# Tuning a helical minibinder against a putative homing endonuclease

Target, a putative LAGLIDADG homing endonuclease or one domain of it: MIKNVQNVGSYHQNTPMDIGSYITGFVDGEGCFCISFSQRAKFKTGLEVRPSFSISQNKRSLKALQSVQEYFQCGGLRYSKKDQTYKYEVRSLRDLRKYVIPHFEKYPLQTSKSADFKIFAWICRQIAASKHLNRDFLEEIIEQAYQMNGSGKRKYTKTKLLQVLGKMKI

Starting binder, 64 residues: MREARERFRDFLRRVFRMLFDIYPELARFEEKADGSGRPEIQRALSVVSSMIVEVRRALRRARS

The site is a helical surface of the target, where Ile119, Trp122 and Phe137 lie between basic residues (Lys118, Arg125, Lys131) and an acidic stretch (Asp136, Glu139, Glu140, Glu143). The binder's first helix lays Phe20 and Tyr23 against Trp122, while its second offers Arg56, Arg57 and Arg60 to the acids.

All structures and effects here are computed, so a prediction, not an experiment, decides each outcome. Every design modifies the current lead, initially the starting binder.

## F16T + A27W + R28H

Predicted affinity is essentially unchanged. On the binder's first helix, Trp27 reaches the target's Ile101, Ala121 and Arg125, but Thr16 and His28 give up packing on its Glu140 and Glu105. Gains and losses may cancel, and the lead stays.

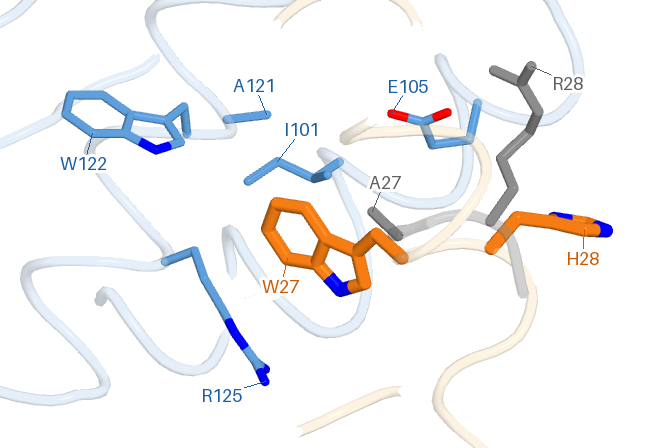
A27W and R28H near the target's Ile101, Glu105 and Arg125, with old side chains gray, new ones orange and target residues blue. Throughout, dashed lines are the polar contacts of just the one model drawn; the discussion ignores those that don't recur across predictions.

## E30W + S49Y + R56L

This design comes out behind in the prediction, with no reliable placement on the target. It removes the binder's salt bridges from Glu30 to Arg125 and from Arg56 to Glu140. It also puts a large ring where the binder's Ser49 hydrogen-bonds to Trp122 and Gln126. Any of these could be responsible.

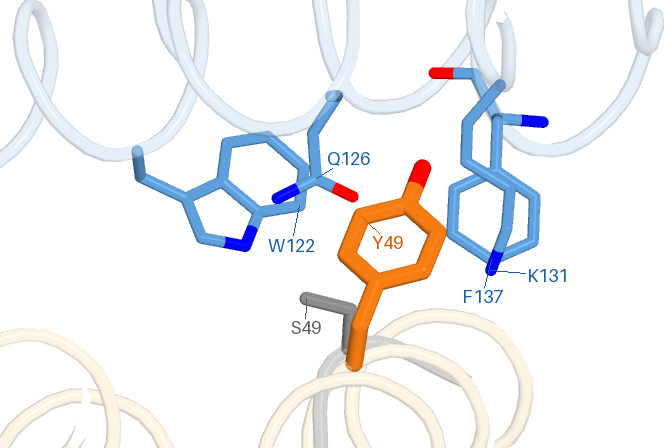
S49Y, overlaid on the earlier design's pose, beside the target's Trp122, Gln126 and Phe137.

## Y23W + S46H + S49G

The modelled interaction gets weaker, and the binding geometry becomes uncertain. In the lead, the binder's Tyr23, Ser46 and Ser49 all hydrogen-bond to the target, reaching Gln126, Lys131 and Trp122 between them. Each replacement removes a hydroxyl, so lost polar pairing is plausible, as is crowding by the larger rings.

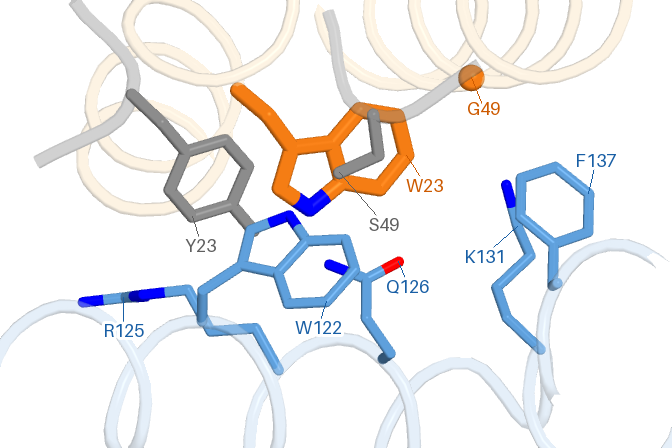
Y23W and S49G with the target's Trp122, Arg125 and Gln126.

## Y23F + R28L + R56N

The prediction shows no real change, so the lead stands. The binder's Phe23 still rests on the target's Trp122 and Arg125, without the hydrogen bond to Gln126. Leu28 keeps contact with the target's Glu105, and Asn56 trades a salt bridge to Glu140 for a hydrogen bond. The ring at binder position 23 appears to matter more than its hydroxyl.

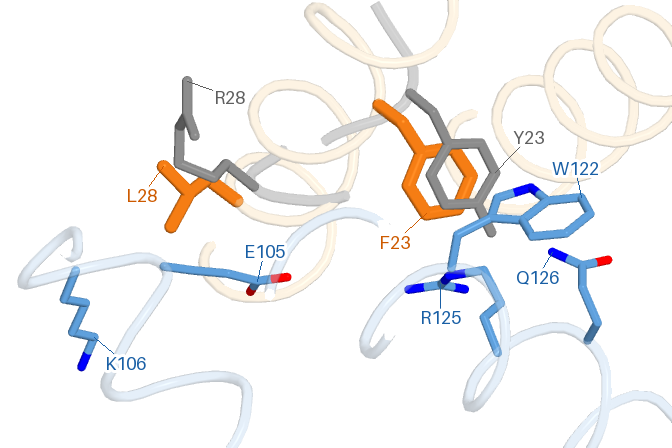
Y23F and R28L with the target's Glu105, Trp122 and Arg125.

## Y23N + L45N

The predicted effect is negative, and no dependable complex emerges. The binder's Leu45 only grazes the target's Arg125, whereas Tyr23 covers both Arg125 and Trp122. Asparagine cannot supply that broad aromatic face, which makes position 23 the likelier cause, though the replacements are not separated.

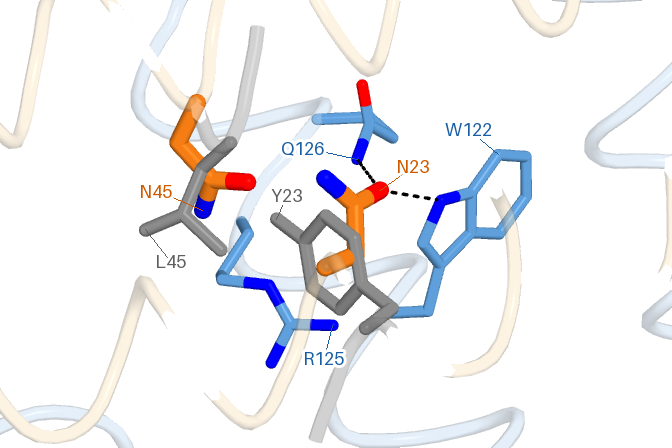
Y23N and L45N near the target's Trp122, Arg125 and Gln126.

## L45R + R56Y

Predicted affinity is lower, with the binder's position unresolved. On its second helix, Arg45 could bring positive charge near the target's Arg125, while Tyr56 exchanges the salt bridge to Glu140 for a bulky ring. Repulsion and crowding are both possible explanations.

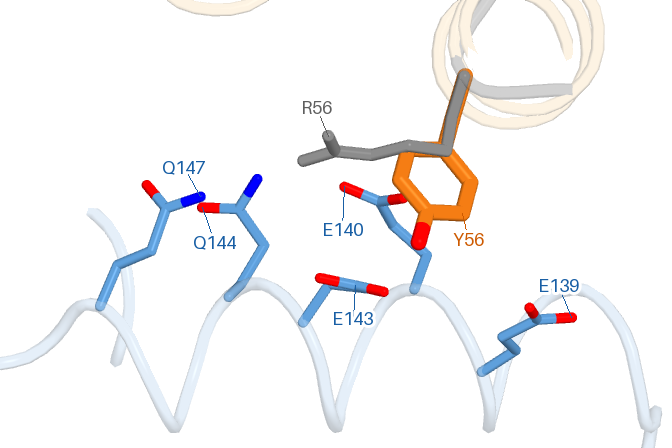
R56Y, superimposed on the earlier design's pose, facing the target's Glu140, Glu143 and Gln144.

## S50E + R56G

The modelled interface improves greatly, and this design becomes the current lead. The binder's Glu50 now lies against the target's Phe137, which serine scarcely reached. Gly56 surrenders the salt bridge to Glu140, but the binder's Arg60 takes up that partner. Its Ile52 also meets the target's Trp122, and its Phe16 meets Gln144.

Removing a long side chain may let the helix settle differently. Similar shifts accompanied Asn56 without a gain, however, and neither replacement can be credited alone.

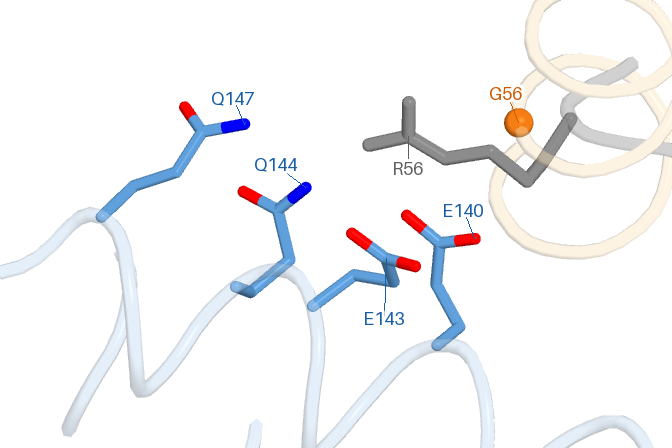
R56G opposite the target's Glu140, Glu143 and Gln144.

## I52A + R57F

This design falls far behind in the prediction and has no trustworthy docking arrangement. Alanine shortens the binder's Ile52, which packs on the target's Trp122, and phenylalanine cannot reproduce Arg57's salt bridge to the target's Asp136. A hydrophobic contact and a charge pair go together, so their shares are unknown.

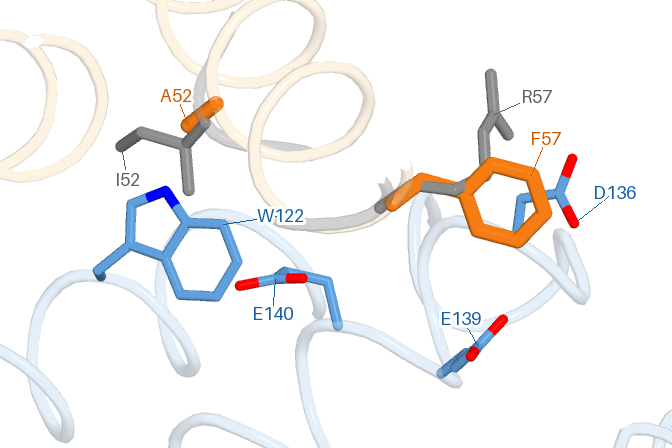
I52A and R57F with the target's Trp122 and Asp136.

## Y23W + P24Y + G56R

The modelled interaction gets much weaker, leaving no convincing pose. Larger rings replace the binder's Tyr23, on the target's Trp122 and Arg125, and Pro24, on its Lys118. Arginine also refills the space opposite the target's Glu140. All three add bulk, which this fit may be unable to accommodate.

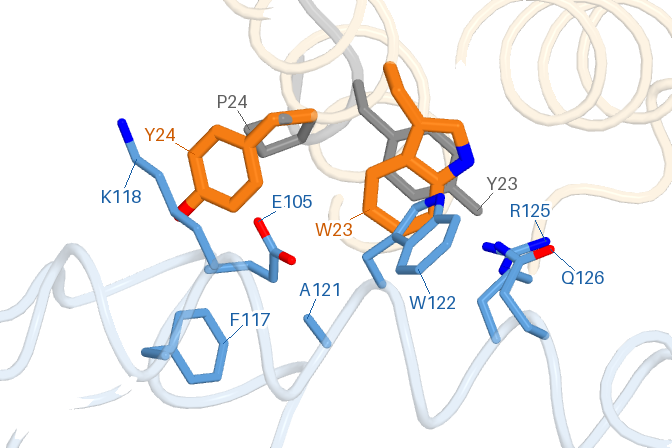
Y23W and P24Y beside the target's Lys118, Trp122 and Arg125.

## F20M + R60Y

Predicted affinity is far lower, and the binder finds no settled position. Its Phe20 normally sits against the target's Ile119, Trp122 and Gln144, where flexible methionine may fit less snugly. Tyr60 lacks the positive charge with which the binder's Arg60 pairs with Glu139 and Glu140. Either loss could be costly.

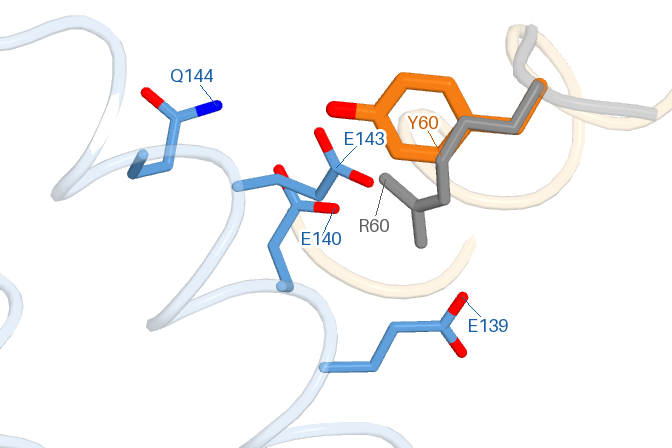
R60Y facing the target's Glu139, Glu140 and Glu143.

## P24H + S46D + R57K

The predicted effect is positive, and all three replacements pass into the current lead. The binder's His24 keeps the packing on the target's Lys118 and adds a hydrogen bond to its backbone, which proline cannot donate. Asp46 forms a salt bridge with the target's Arg125, and Lys57 preserves the one to Asp136. Added polar pairing with existing contacts retained may explain the gain.

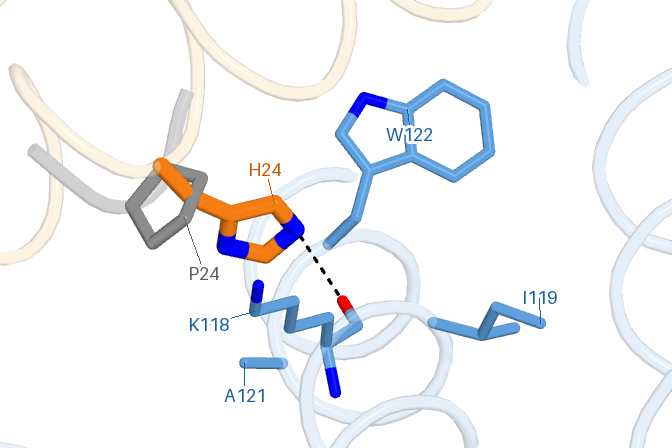
P24H beside the target's Lys118, Ile119 and Trp122.

## F16N + Q42E + D46L

Predicted affinity holds about level, and the lead is retained. The binder's Asn16 replaces packing on the target's Glu140 and Gln144 with a hydrogen bond to Gln144. Glu42, like glutamine, hardly reaches the target's Arg125, and Leu46 loses the salt bridge to it. That bridge therefore looks dispensable, unless another change compensates.

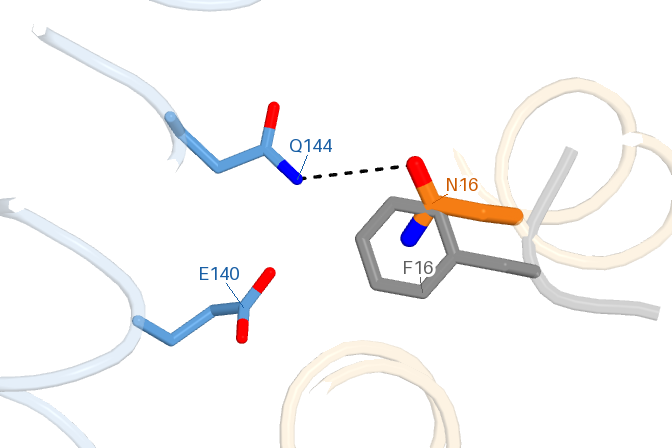
F16N with the target's Glu140 and Gln144.

## Y23R + E30Q + S49N

The modelled interface deteriorates sharply, and no reliable pose remains. The binder's Glu30 has no persistent contact in this lead, so suspicion falls on the other replacements. Arg23 puts a positive charge instead of a ring beside the target's Arg125. Asn49 is polar but may be too large to copy serine's hydrogen bonds to Trp122 and Gln126.

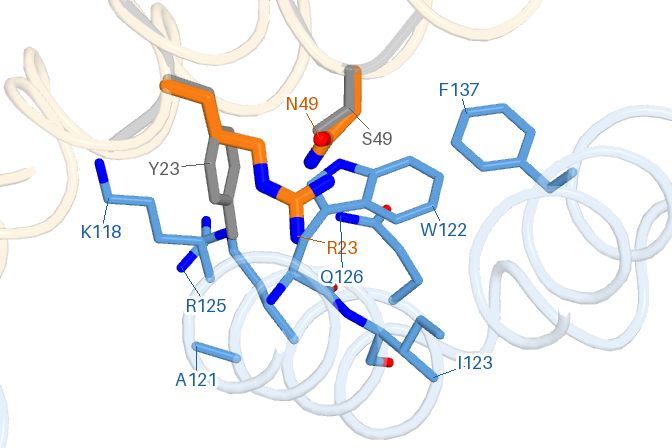
Y23R and S49N, laid onto the earlier design's pose, near the target's Trp122, Arg125 and Gln126.

## F16S + R28V + P39G

This design comes out ahead in the prediction and takes over as the current lead. The binder's Ser16 hydrogen-bonds to the target's Gln144. Val28 still touches the target's Glu105 but forfeits arginine's salt bridge and backbone hydrogen bond, while position 39 makes no lasting contact before or after.

Elsewhere, the binder's Tyr23 gains hydrogen bonds to Arg125 and Gln126, and its Asp46 loses the bridge to Arg125. A small repositioning may help, but the contacts do not single out a cause.

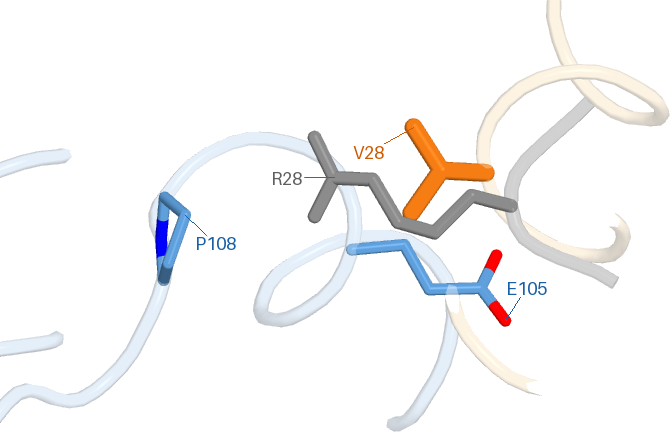
R28V beside the target's Glu105 and Pro108.

## E30Y + S49K + V53H

Predicted affinity is much lower. The binder's Lys49 loses serine's hydrogen bonds to the target's Trp122 and Gln126 and brings positive charge close to Lys131. His53 keeps valine's contacts with the target's Asp136 and Phe137 but not Glu140. Tyr30 drops a salt bridge to Arg125, although the binder's Glu31 picks it up, so the second-helix replacements look more damaging.

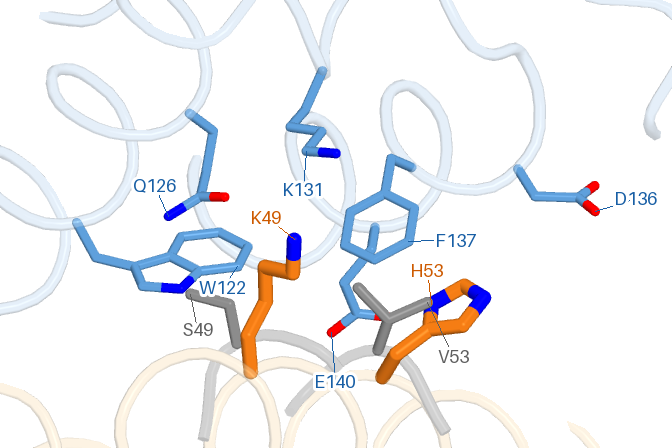
S49K and V53H among the target's Trp122, Gln126, Lys131 and Phe137.

## R9K + E30R

The predicted effect is neutral, leaving the lead in place. Binder position 9 makes no regular target contact with either side chain. Reversing the charge at position 30 removes the salt bridge to the target's Arg125 at no evident cost, suggesting that this pair contributes little.

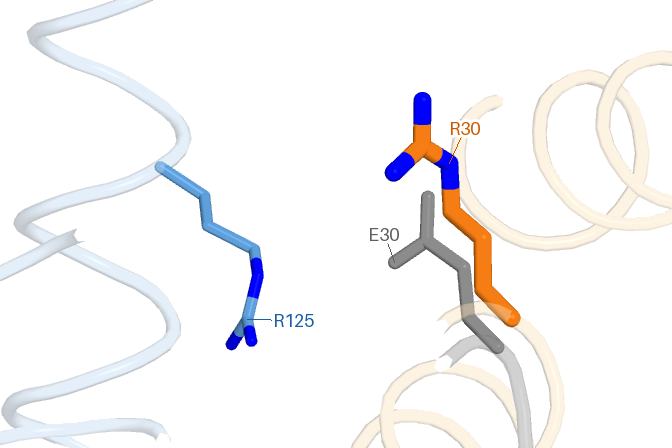
E30R and the target's Arg125.

## E31N + L59I

The modelled interaction is about as strong as before, and neither replacement is kept. The binder's Asn31 removes a negative charge near the target's Glu105 and only brushes that residue and Pro102. Position 59 remains out of steady contact. The apparent repulsion may be mild, perhaps because water screens it.

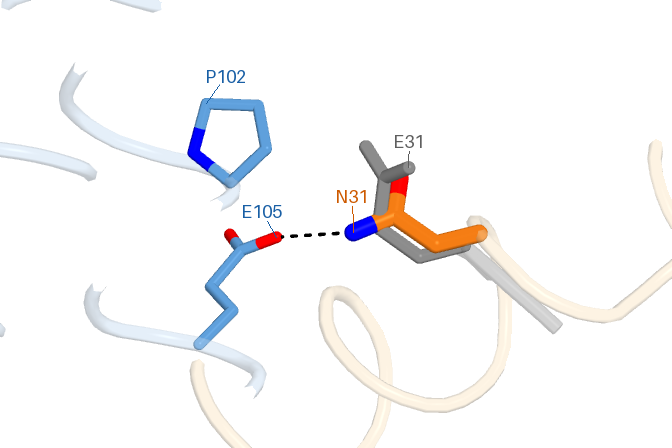
E31N near the target's Pro102 and Glu105.

## R5K + I22R + E31N

This design draws level in the prediction, and the lead is unchanged. Binder positions 5 and 22 have no stable target contacts, before or after. Asn31 now hydrogen-bonds to the target's Glu105, yet even exchanging like charges for a favorable pair brings no clear benefit.

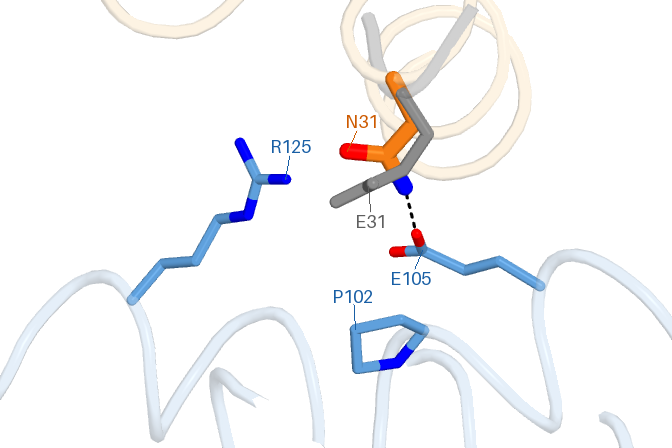
E31N with the target's Pro102, Glu105 and Arg125.

## The resulting binder

The best design carries F16S + P24H + R28V + P39G + S46D + S50E + R56G + R57K. Its predicted affinity is far higher than the starting binder's, and its interface is modelled with confidence.

Its sequence: MREARERFRDFLRRVSRMLFDIYHELAVFEEKADGSGRGEIQRALDVVSEMIVEVGKALRRARS

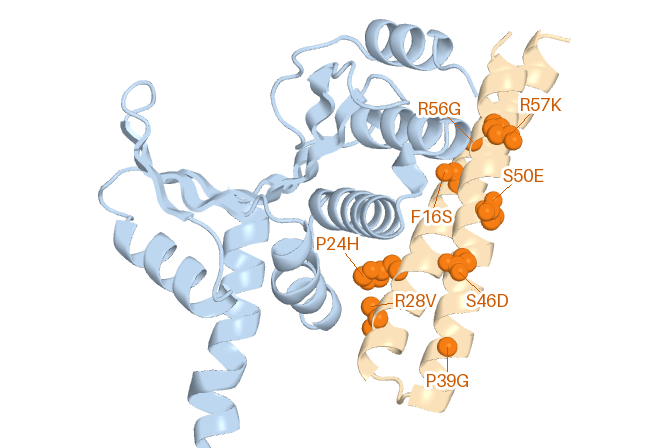
The whole final complex, with the target pale blue, the binder pale orange and side chains that differ from the start as orange spheres.

## What this target wants from a binder

The predictions favor a closely fitted core around the target's Trp122: phenylalanine at binder position 20, tyrosine or phenylalanine at 23, and branched hydrophobic residues at 52 and 53. Serine at 49 adds hydrogen bonds to Trp122 and Gln126, and every design replacing it falls behind. Because replacements come in groups, these preferences are inferences.

Around that core, the predictions favor positive charge at binder positions 57 and 60, facing the target's Asp136, Glu139 and Glu140. The largest predicted gain combines glycine at 56 with glutamate at 50, against Phe137. Histidine at 24 suits the target's Lys118, which the binder's Asp21 also pairs with, and serine at 16 suits Gln144. Binder positions 28, 30, 31 and 46 appear more tolerant.

The changes to avoid, according to the predictions, are tryptophan or a non-aromatic residue at 23, larger side chains at 49, bulky hydrophobic residues at 56, and uncharged rings in place of the basic residues at 57 and 60.